Client: The target is the bacterial signal transduction protein TRAP: MSLTVNLYYTGKNGSAKRFIEAMINEGIVARIKAQPGNLKYDYFLSYEDPETVLLIDSWINQEALDKHHASDMMKEIAALRDKYDLHMKMERYKEDNGSHNDDHFLRK

The starting nanobody is: QLQLVESGGGLVQAGGSMRLSCAASGTISDYWMGWHRQAPGKQRELVAKILPSITYYDDSVKGRFTISRDNTKNTVYLQMNSLKVEDTAVYYCAAQFIYSGEIDYWGQGTQVTVSS

Predicted structure:
Amino acid sequence: MSLTVNLYYTGKNGSAKRFIEAMINEGIVARIKAQPGNLKYDYFLSYEDPETVLLIDSWINQEALDKHHASDMMKEIAALRDKYDLHMKMERYKEDNGSHNDDHFLRK
Amino acid sequence: QLQLVESGGGLVQAGGSMRLSCAASGTISDYWMGWHRQAPGKQRELVAKILPSITYYDDSVKGRFTISRDNTKNTVYLQMNSLKVEDTAVYYCAAQFIYSGEIDYWGQGTQVTVSS
Repeated sequence: MSLTVNLYYTGKNGSAKRFIEAMINEGIVARIKAQPGNLKYDYFLSYEDPETVLLIDSWINQEALDKHHASDMMKEIAALRDKYDLHMKMERYKEDNGSHNDDHFLRK
Repeated sequence: QLQLVESGGGLVQAGGSMRLSCAASGTISDYWMGWHRQAPGKQRELVAKILPSITYYDDSVKGRFTISRDNTKNTVYLQMNSLKVEDTAVYYCAAQFIYSGEIDYWGQGTQVTVSS
């Protein structure tokens, strides 16, 4: 069963955006996306709060997510979070494959 | 704020077994949970740590100690078998948020004494 974690990072004076830039420029995002079982690792900017960014972080199962969390790149990520003084909120979700009621809202 | 309370320590003879428990005041699913120990005159050292599906052990305890977790009870256990005098220490429960660079919470510690 796949897992999705929504991570909200809030900074000051544009620091959350600079954190994203560092994650990309240092090749960390590319390395994460190359890890076995990564399904998504995408950053989004909050339109209504320019100091908050969202990471949508999806993995094929708990084992893949745990292996990511045990990797050495987590030390690099933690250092960047500290450097940019980010504060985190997280929400955890499991896949829901059984709902078809929303299909009529999709534009194909 | 996560509070950690250890239990299960005490006196045991070499070759014996003991089980430590660590009760957390909240959800532990997003934490590395672990056990550290500090012997007299030594630095605190990692013994074992656990994520939902992954465990790590210090080489000195591999094959003798088993860490486990029960997320429904927010509790972590350390089963210690084939105990040696050198396992004598204060054992601390620790929690590190998976996105943190350091351990965020420590328990008060529980004494384990292994006699010959």

Consultant: All structures and binding outcomes here are computed, not measured.

Client: Numbering each chain sequentially, the binder's Ile98 in CDR3 rests against target His69. Would Ile98Val be a gain or a loss for binding?

Consultant: A predicted gain. Valine keeps the His69 contact with one carbon fewer, and binder Ser29 now reaches target Arg92. The smaller side chain may let the loop settle more comfortably. This variant becomes the template, the best design so far, on which further substitutions are made.

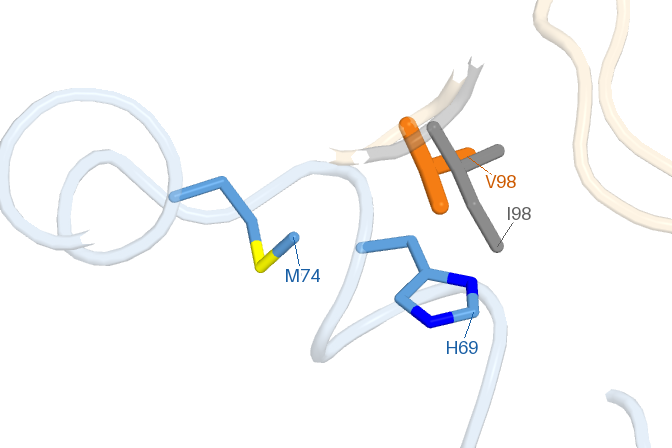
Ile98Val is shown with the old side chain gray, the new one orange, and target His69 and Met74 blue. Only one of the repeated predictions is pictured each time, with dashes for its possible hydrogen bonds; some don't hold up in repeat predictions, and the text doesn't count them.

Client: Ser29 in CDR1 touches target Arg92, and Leu51 in CDR2 lies against target Asp66 and His69. Would dropping Ser29Gln + Leu51Lys mean missing a better binder?

Consultant: No, drop it; predicted binding declines. Gln29 still touches Arg92, while Lys51 adds a salt bridge to Asp66 and a hydrogen bond to His69. Those bonds may not repay the cost of partly burying a charge, though either substitution could be responsible.

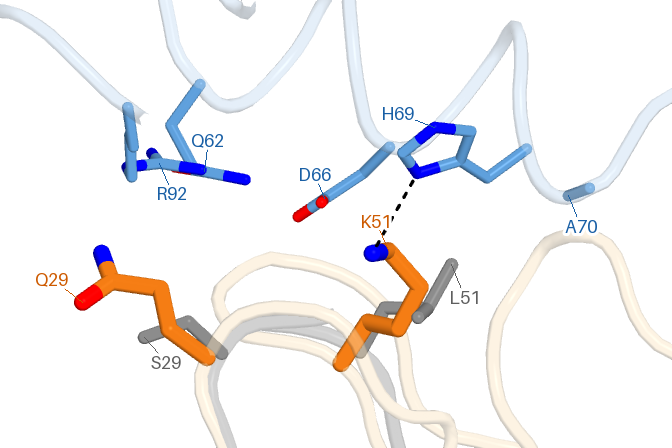
Ser29Gln + Leu51Lys is shown with target Asp66, His69 and Arg92.

Client: Phe97 in CDR3 contacts target Met88 and Met90. Is Phe97Ile likely to gain or lose affinity?

Consultant: Likely to lose a great deal, with no reliable binding arrangement predicted. These strand methionines probably suit a broad aromatic ring, which a shorter, branched side chain cannot replace despite being hydrophobic.

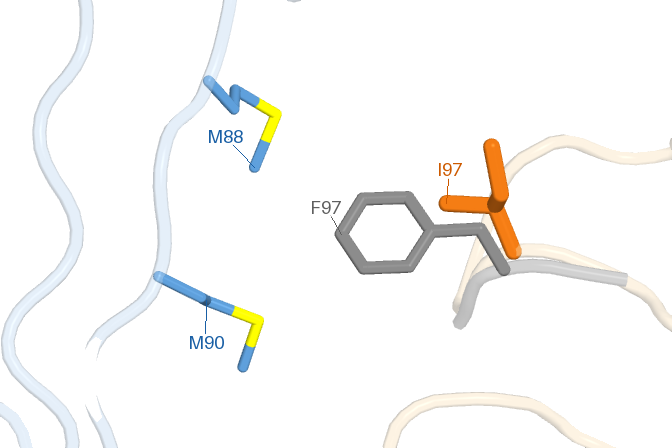
Phe97Ile is overlaid on the template's pose beside target Met88 and Met90.

Client: Binder Leu51 touches target Asp66 and His69, while Ser53 in CDR2 hydrogen-bonds to Asp66 through backbone and side chain. Is Leu51Met + Ser53Asn a gain or a loss?

Consultant: A large predicted loss. The nanobody has no convincing placement on the target. CDR2 may fit this helix too closely for these changes in shape, but their effects cannot be separated.

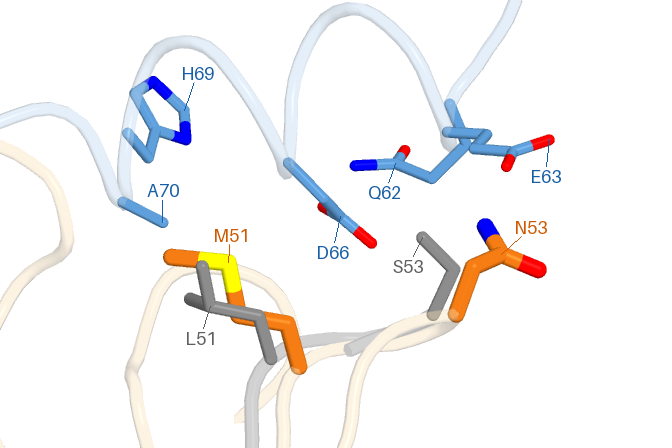
Leu51Met + Ser53Asn appears with target Glu63, Asp66 and His69.

Client: I'm tempted to drop Pro52Gln + Phe97Gly. Pro52 in CDR2 sits against target Gln62 and Asp66, and Phe97 covers the two methionines. Would I miss anything?

Consultant: No, modelled binding falls sharply, leaving no dependable complex. Since replacing Phe97 alone is already damaging, losing the ring may be explanation enough, so this says little about the proline.

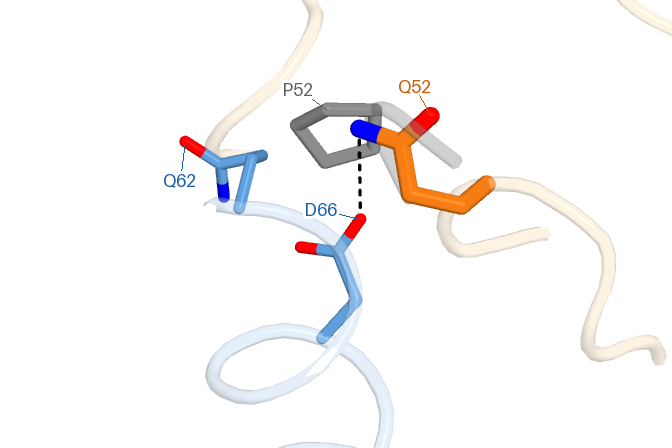
Pro52Gln is shown beside target Gln62 and Asp66.

Client: Assess Ser53Asp + Val98Leu. The serine bonds to target Asp66, and the valine touches target His69.

Consultant: It is expected to lose much of its affinity, and its placement is uncertain. Asp53 would put a negative charge beside Asp66, and leucine might crowd His69; either could contribute.

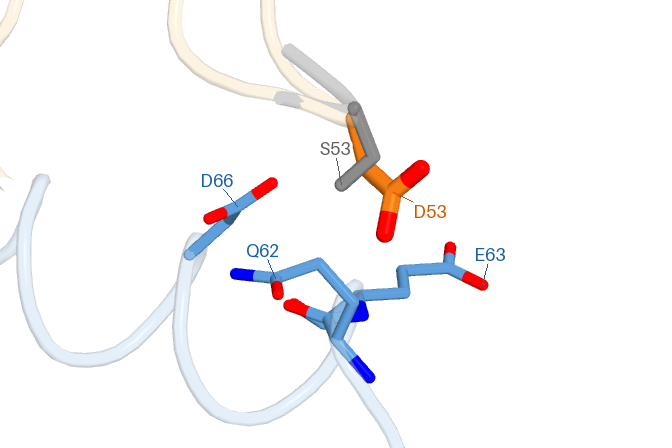
Ser53Asp is overlaid on the template's pose near target Gln62, Glu63 and Asp66.

Client: Asp30 in CDR1 touches target Met90 and forms a salt bridge with target Arg92, while binder Leu51 leans on Asp66 and His69. Would Asp30Lys + Leu51Gly help or hurt?

Consultant: It is predicted to hurt badly, with no trustworthy bound structure. Lysine could repel Arg92, and glycine removes the side chain resting on the helix, so both are plausible causes.

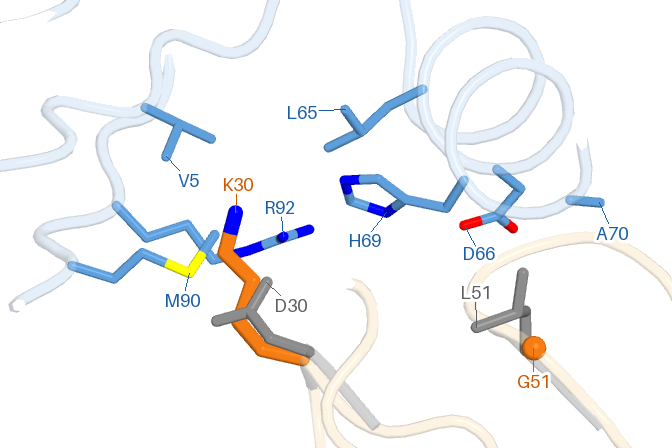
Asp30Lys + Leu51Gly is overlaid on the template's pose with target Asp66, His69, Met90 and Arg92.

Client: Binder Ser53 bonds to target Asp66, and Gly101 in CDR3 only grazes target Ala78. Would skipping Ser53Ile + Gly101Leu mean missing a better binder?

Consultant: Yes, keep it; predicted binding improves, and it becomes the template. Ile53 retains the backbone bond to Asp66 and lies against target Gln62, Glu63 and Asp66, while binder Ile54 gains its own backbone bond to Asp66. Leu101 reaches target Lys75 and Ala78. Even charged residues offer carbon atoms to pack against, so added coverage probably helps, though neither substitution can take sole credit.

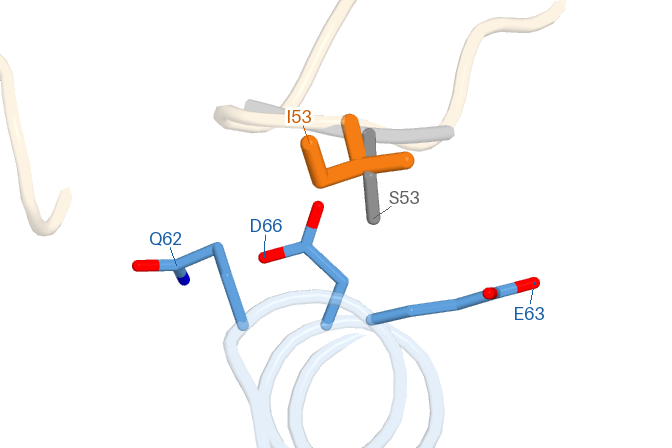
Ser53Ile is shown with target Gln62, Glu63 and Asp66.

Client: Ile54 in CDR2 contacts target Asp66 and Lys67, and Ser100 in CDR3 skims target Ala78 and Arg81. How is Ile54Val + Ser100Asp likely to fare?

Consultant: It is predicted to lose affinity. Asp100 forms a salt bridge with Arg81, but Val54, while holding on to Asp66, no longer reaches Lys67. The new charge pair may be worth less than the lost packing.

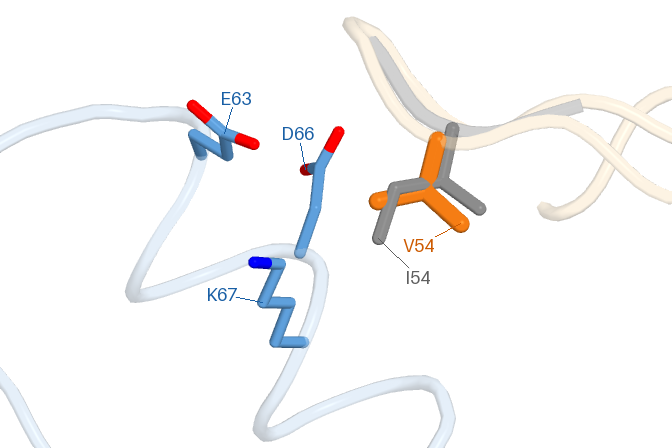
Ile54Val appears beside target Glu63, Asp66 and Lys67.

Client: Thr55 in CDR2 has no consistent target contact, whereas binder Leu101 touches Lys75 and Ala78. Is Thr55Pro + Leu101Ser a gain or a loss?

Consultant: A large computed loss. Ser101 only brushes target Ala78 and Asp82, and binder Val98 and Tyr99 lose contact with target Met74 and Ile77, respectively, despite some new contacts elsewhere. CDR3 packing seems to loosen, though Pro55, still away from the target, could also distort CDR2.

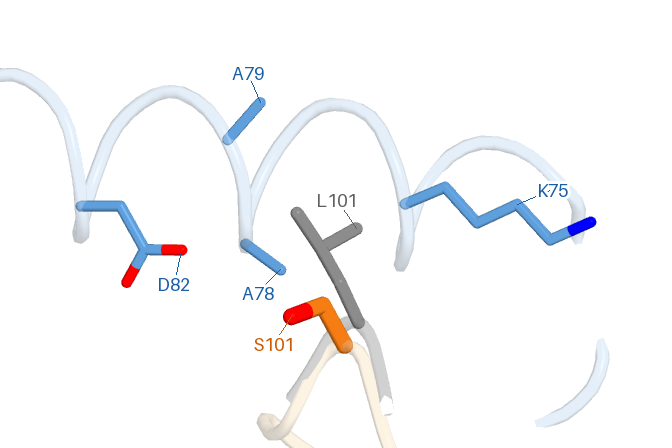
Leu101Ser is shown with target Lys75, Ala78, Ala79 and Asp82.

Client: Asp30Tyr replaces the binder residue that touches Met90 and pairs with Arg92. Would I miss a better binder by leaving it out?

Consultant: No, predicted binding is about the same, so the template stays. Tyr30 contacts target Val5, His69, Met90 and Arg92, while binder Tyr99 loses target Leu7. The ring's wider packing apparently offsets the missing salt bridge.

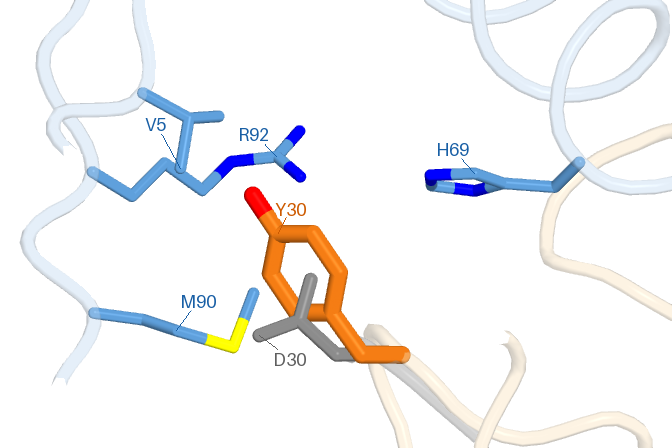
Asp30Tyr appears among target Val5, His69, Met90 and Arg92.

Client: Assess Pro52Lys + Tyr99Gly. Pro52 meets target Gln62 and Asp66. Tyr99 in CDR3 nestles among target Leu7, Met74, Ile77 and Met88, with a backbone hydrogen bond to Arg81.

Consultant: Expected affinity drops steeply, and no credible complex emerges. Removing tyrosine probably leaves that hydrophobic cluster unfilled, although replacing the proline may also matter.

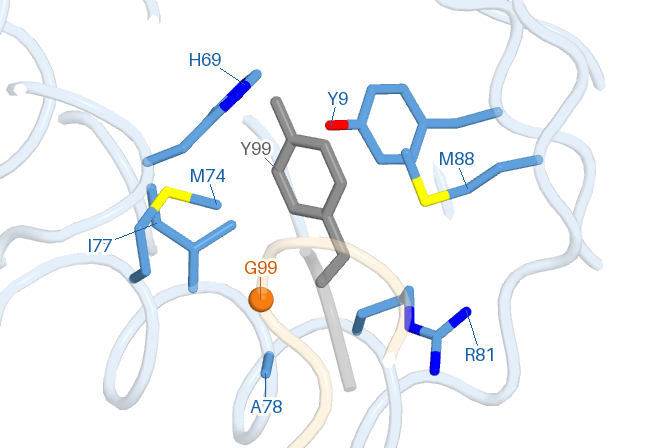
Tyr99Gly is overlaid on the template's pose near target Met74, Ile77, Arg81 and Met88.

Client: Binder Ser29 touches target Arg92, and binder Ile53 covers Gln62, Glu63 and Asp66. Would Ser29Thr + Ile53Gly be a gain or a loss?

Consultant: A large predicted loss, without a well-defined binding mode. Glycine removes the side chain and makes the loop more flexible, which seems the likelier cause, but threonine's effect is not isolated.

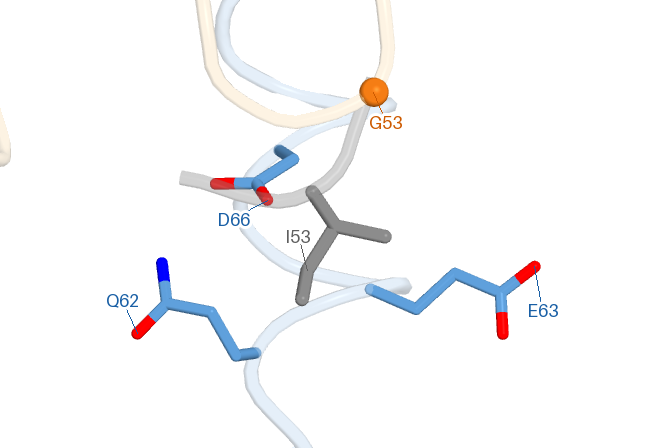
Ile53Gly is shown beside target Gln62, Glu63 and Asp66.

Client: Val98 contacts target His69 and Met74, and Leu101 contacts target Lys75 and Ala78. Can I drop Val98Ile + Leu101Gly, which restores two starting residues?

Consultant: Drop it; modelled binding is far weaker. Ile98 keeps only His69, Gly101 scarcely reaches Ala78, and binder Tyr99 loses target Ile77. This suggests that valine and leucine together help seat CDR3.

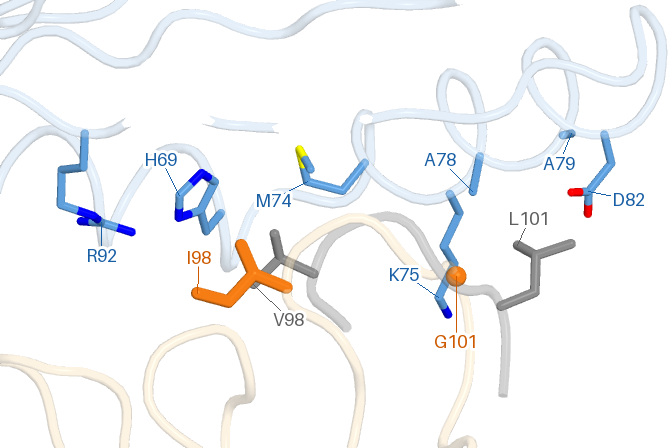
Val98Ile + Leu101Gly appears with target His69, Met74, Lys75 and Ala78.

Client: Binder Ile53 and Ile54 span target Gln62, Glu63, Asp66 and Lys67, each with a backbone bond to Asp66. Is Ile53His + Ile54Met likely to gain or lose affinity?

Consultant: The prediction is a loss. His53 keeps its backbone bond but no longer packs against Asp66, while Met54 reaches target Ala70 and loses its bond. The branched isoleucines may hold the loop in a better shape around Asp66.

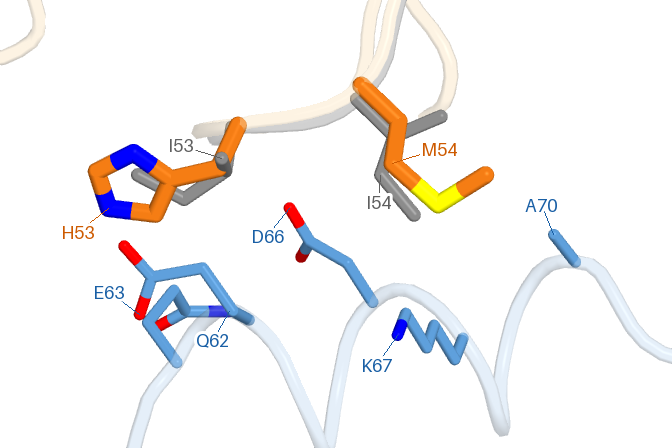
Ile53His + Ile54Met is shown with target Gln62, Glu63, Asp66, Lys67 and Ala70.

Client: Is Pro52Ser alone a gain or a loss? The proline rests on target Gln62 and Asp66.

Consultant: A large loss in predicted binding. Serine hydrogen-bonds to Asp66, but the proline's packing disappears, as does that of binder Ile53 against Asp66. The ring probably supplies both contact surface and a backbone shape that one hydrogen bond cannot replace.

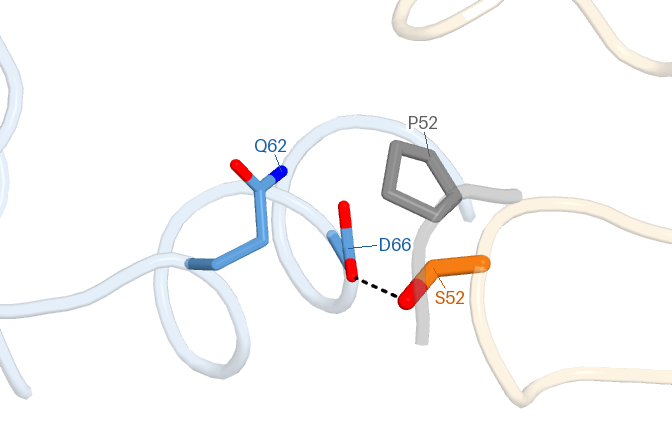
Pro52Ser appears beside target Gln62 and Asp66.

Client: Binder Leu51 now touches target Asp66, His69 and Ala70. Would omitting Leu51Arg mean missing a better binder?

Consultant: No, computed binding is much worse, with no reliable docked arrangement. Although Asp66 offers an opposite charge, arginine is probably too long and polar here. Variants carrying lysine, methionine or glycine also fare worse, albeit alongside other substitutions, suggesting that leucine's particular shape matters.

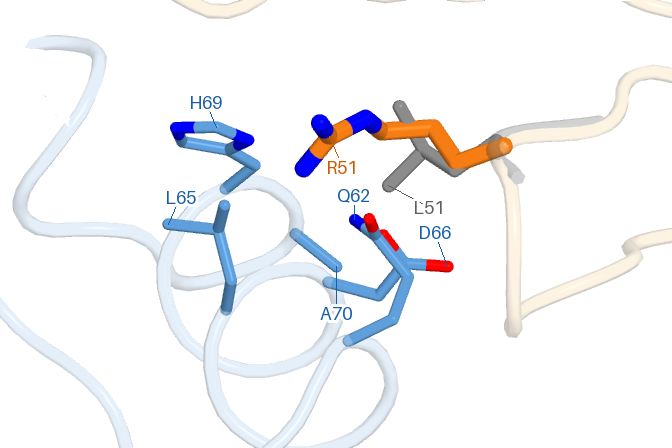
Leu51Arg is overlaid on the template's pose near target Asp66, His69 and Ala70.

Client: Assess Ser29Ile + Asp30Tyr. The serine touches target Arg92, and the aspartate pairs with that arginine and contacts target Met90.

Consultant: It is predicted to gain affinity and becomes the template. Ile29 lies against Arg92, Tyr30 rests on Met90, and binder Phe97 gains contact with target Arg81. Because Asp30Tyr alone is about neutral, the gain points to Ile29, at least alongside tyrosine, perhaps through better packing on the arginine's carbon chain.

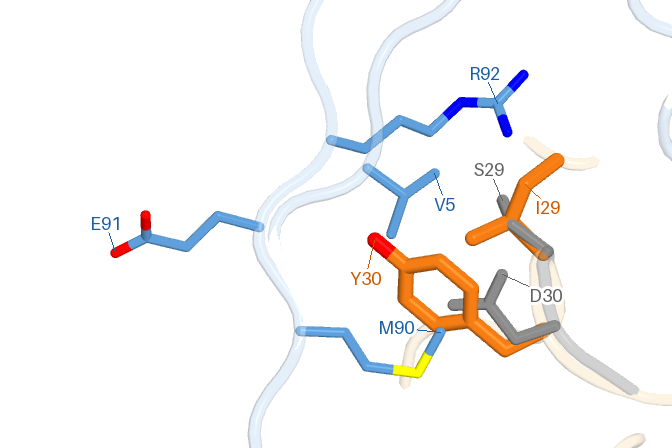
Ser29Ile + Asp30Tyr is shown with target Val5, Met90, Glu91 and Arg92.

Client: Which design is best overall?

Consultant: That variant, which carries Ser29Ile + Asp30Tyr + Ser53Ile + Ile98Val + Gly101Leu. It has a confidently modelled interface and is predicted to bind far better than the start: QLQLVESGGGLVQAGGSMRLSCAASGTIIYYWMGWHRQAPGKQRELVAKILPIITYYDDSVKGRFTISRDNTKNTVYLQMNSLKVEDTAVYYCAAQFVYSLEIDYWGQGTQVTVSS

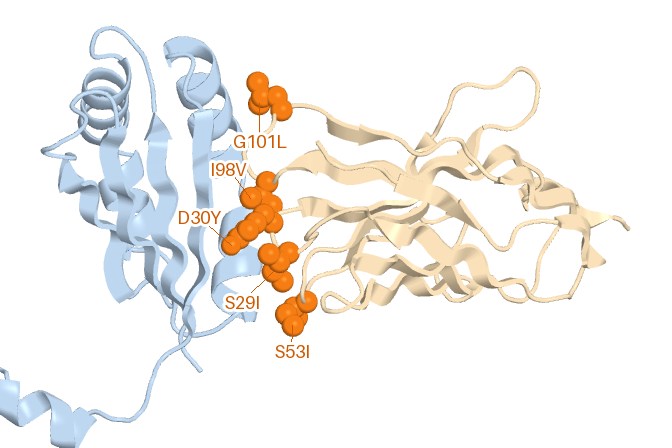
The final complex shows the target pale blue and the binder pale orange, with side chains that differ from the start as orange spheres.

Client: What does this target want from a binder?

Consultant: The predictions favor well-fitted hydrophobic side chains, even beside charged target residues. In CDR3, that means aromatic Phe97 on target Met88 and Met90, Tyr99 among target Leu7, Met74, Ile77 and Met88, compact Val98 by target His69, and Leu101 against target Lys75 and Ala78.

In CDR2, they favor Leu51, rigid Pro52 and branched Ile53 and Ile54 along the helix, with backbone hydrogen bonds to target Asp66. In CDR1, they favor Ile29 with Tyr30 over target Arg92 and Met90, where the salt bridge appears replaceable. Binder Trp32 touches target Ala70, but no variant tests it.

They argue against removing the CDR3 rings or Pro52, shrinking packed side chains to glycine, putting a positive charge at binder position 51, and giving up close packing for an extra salt bridge or hydrogen bond.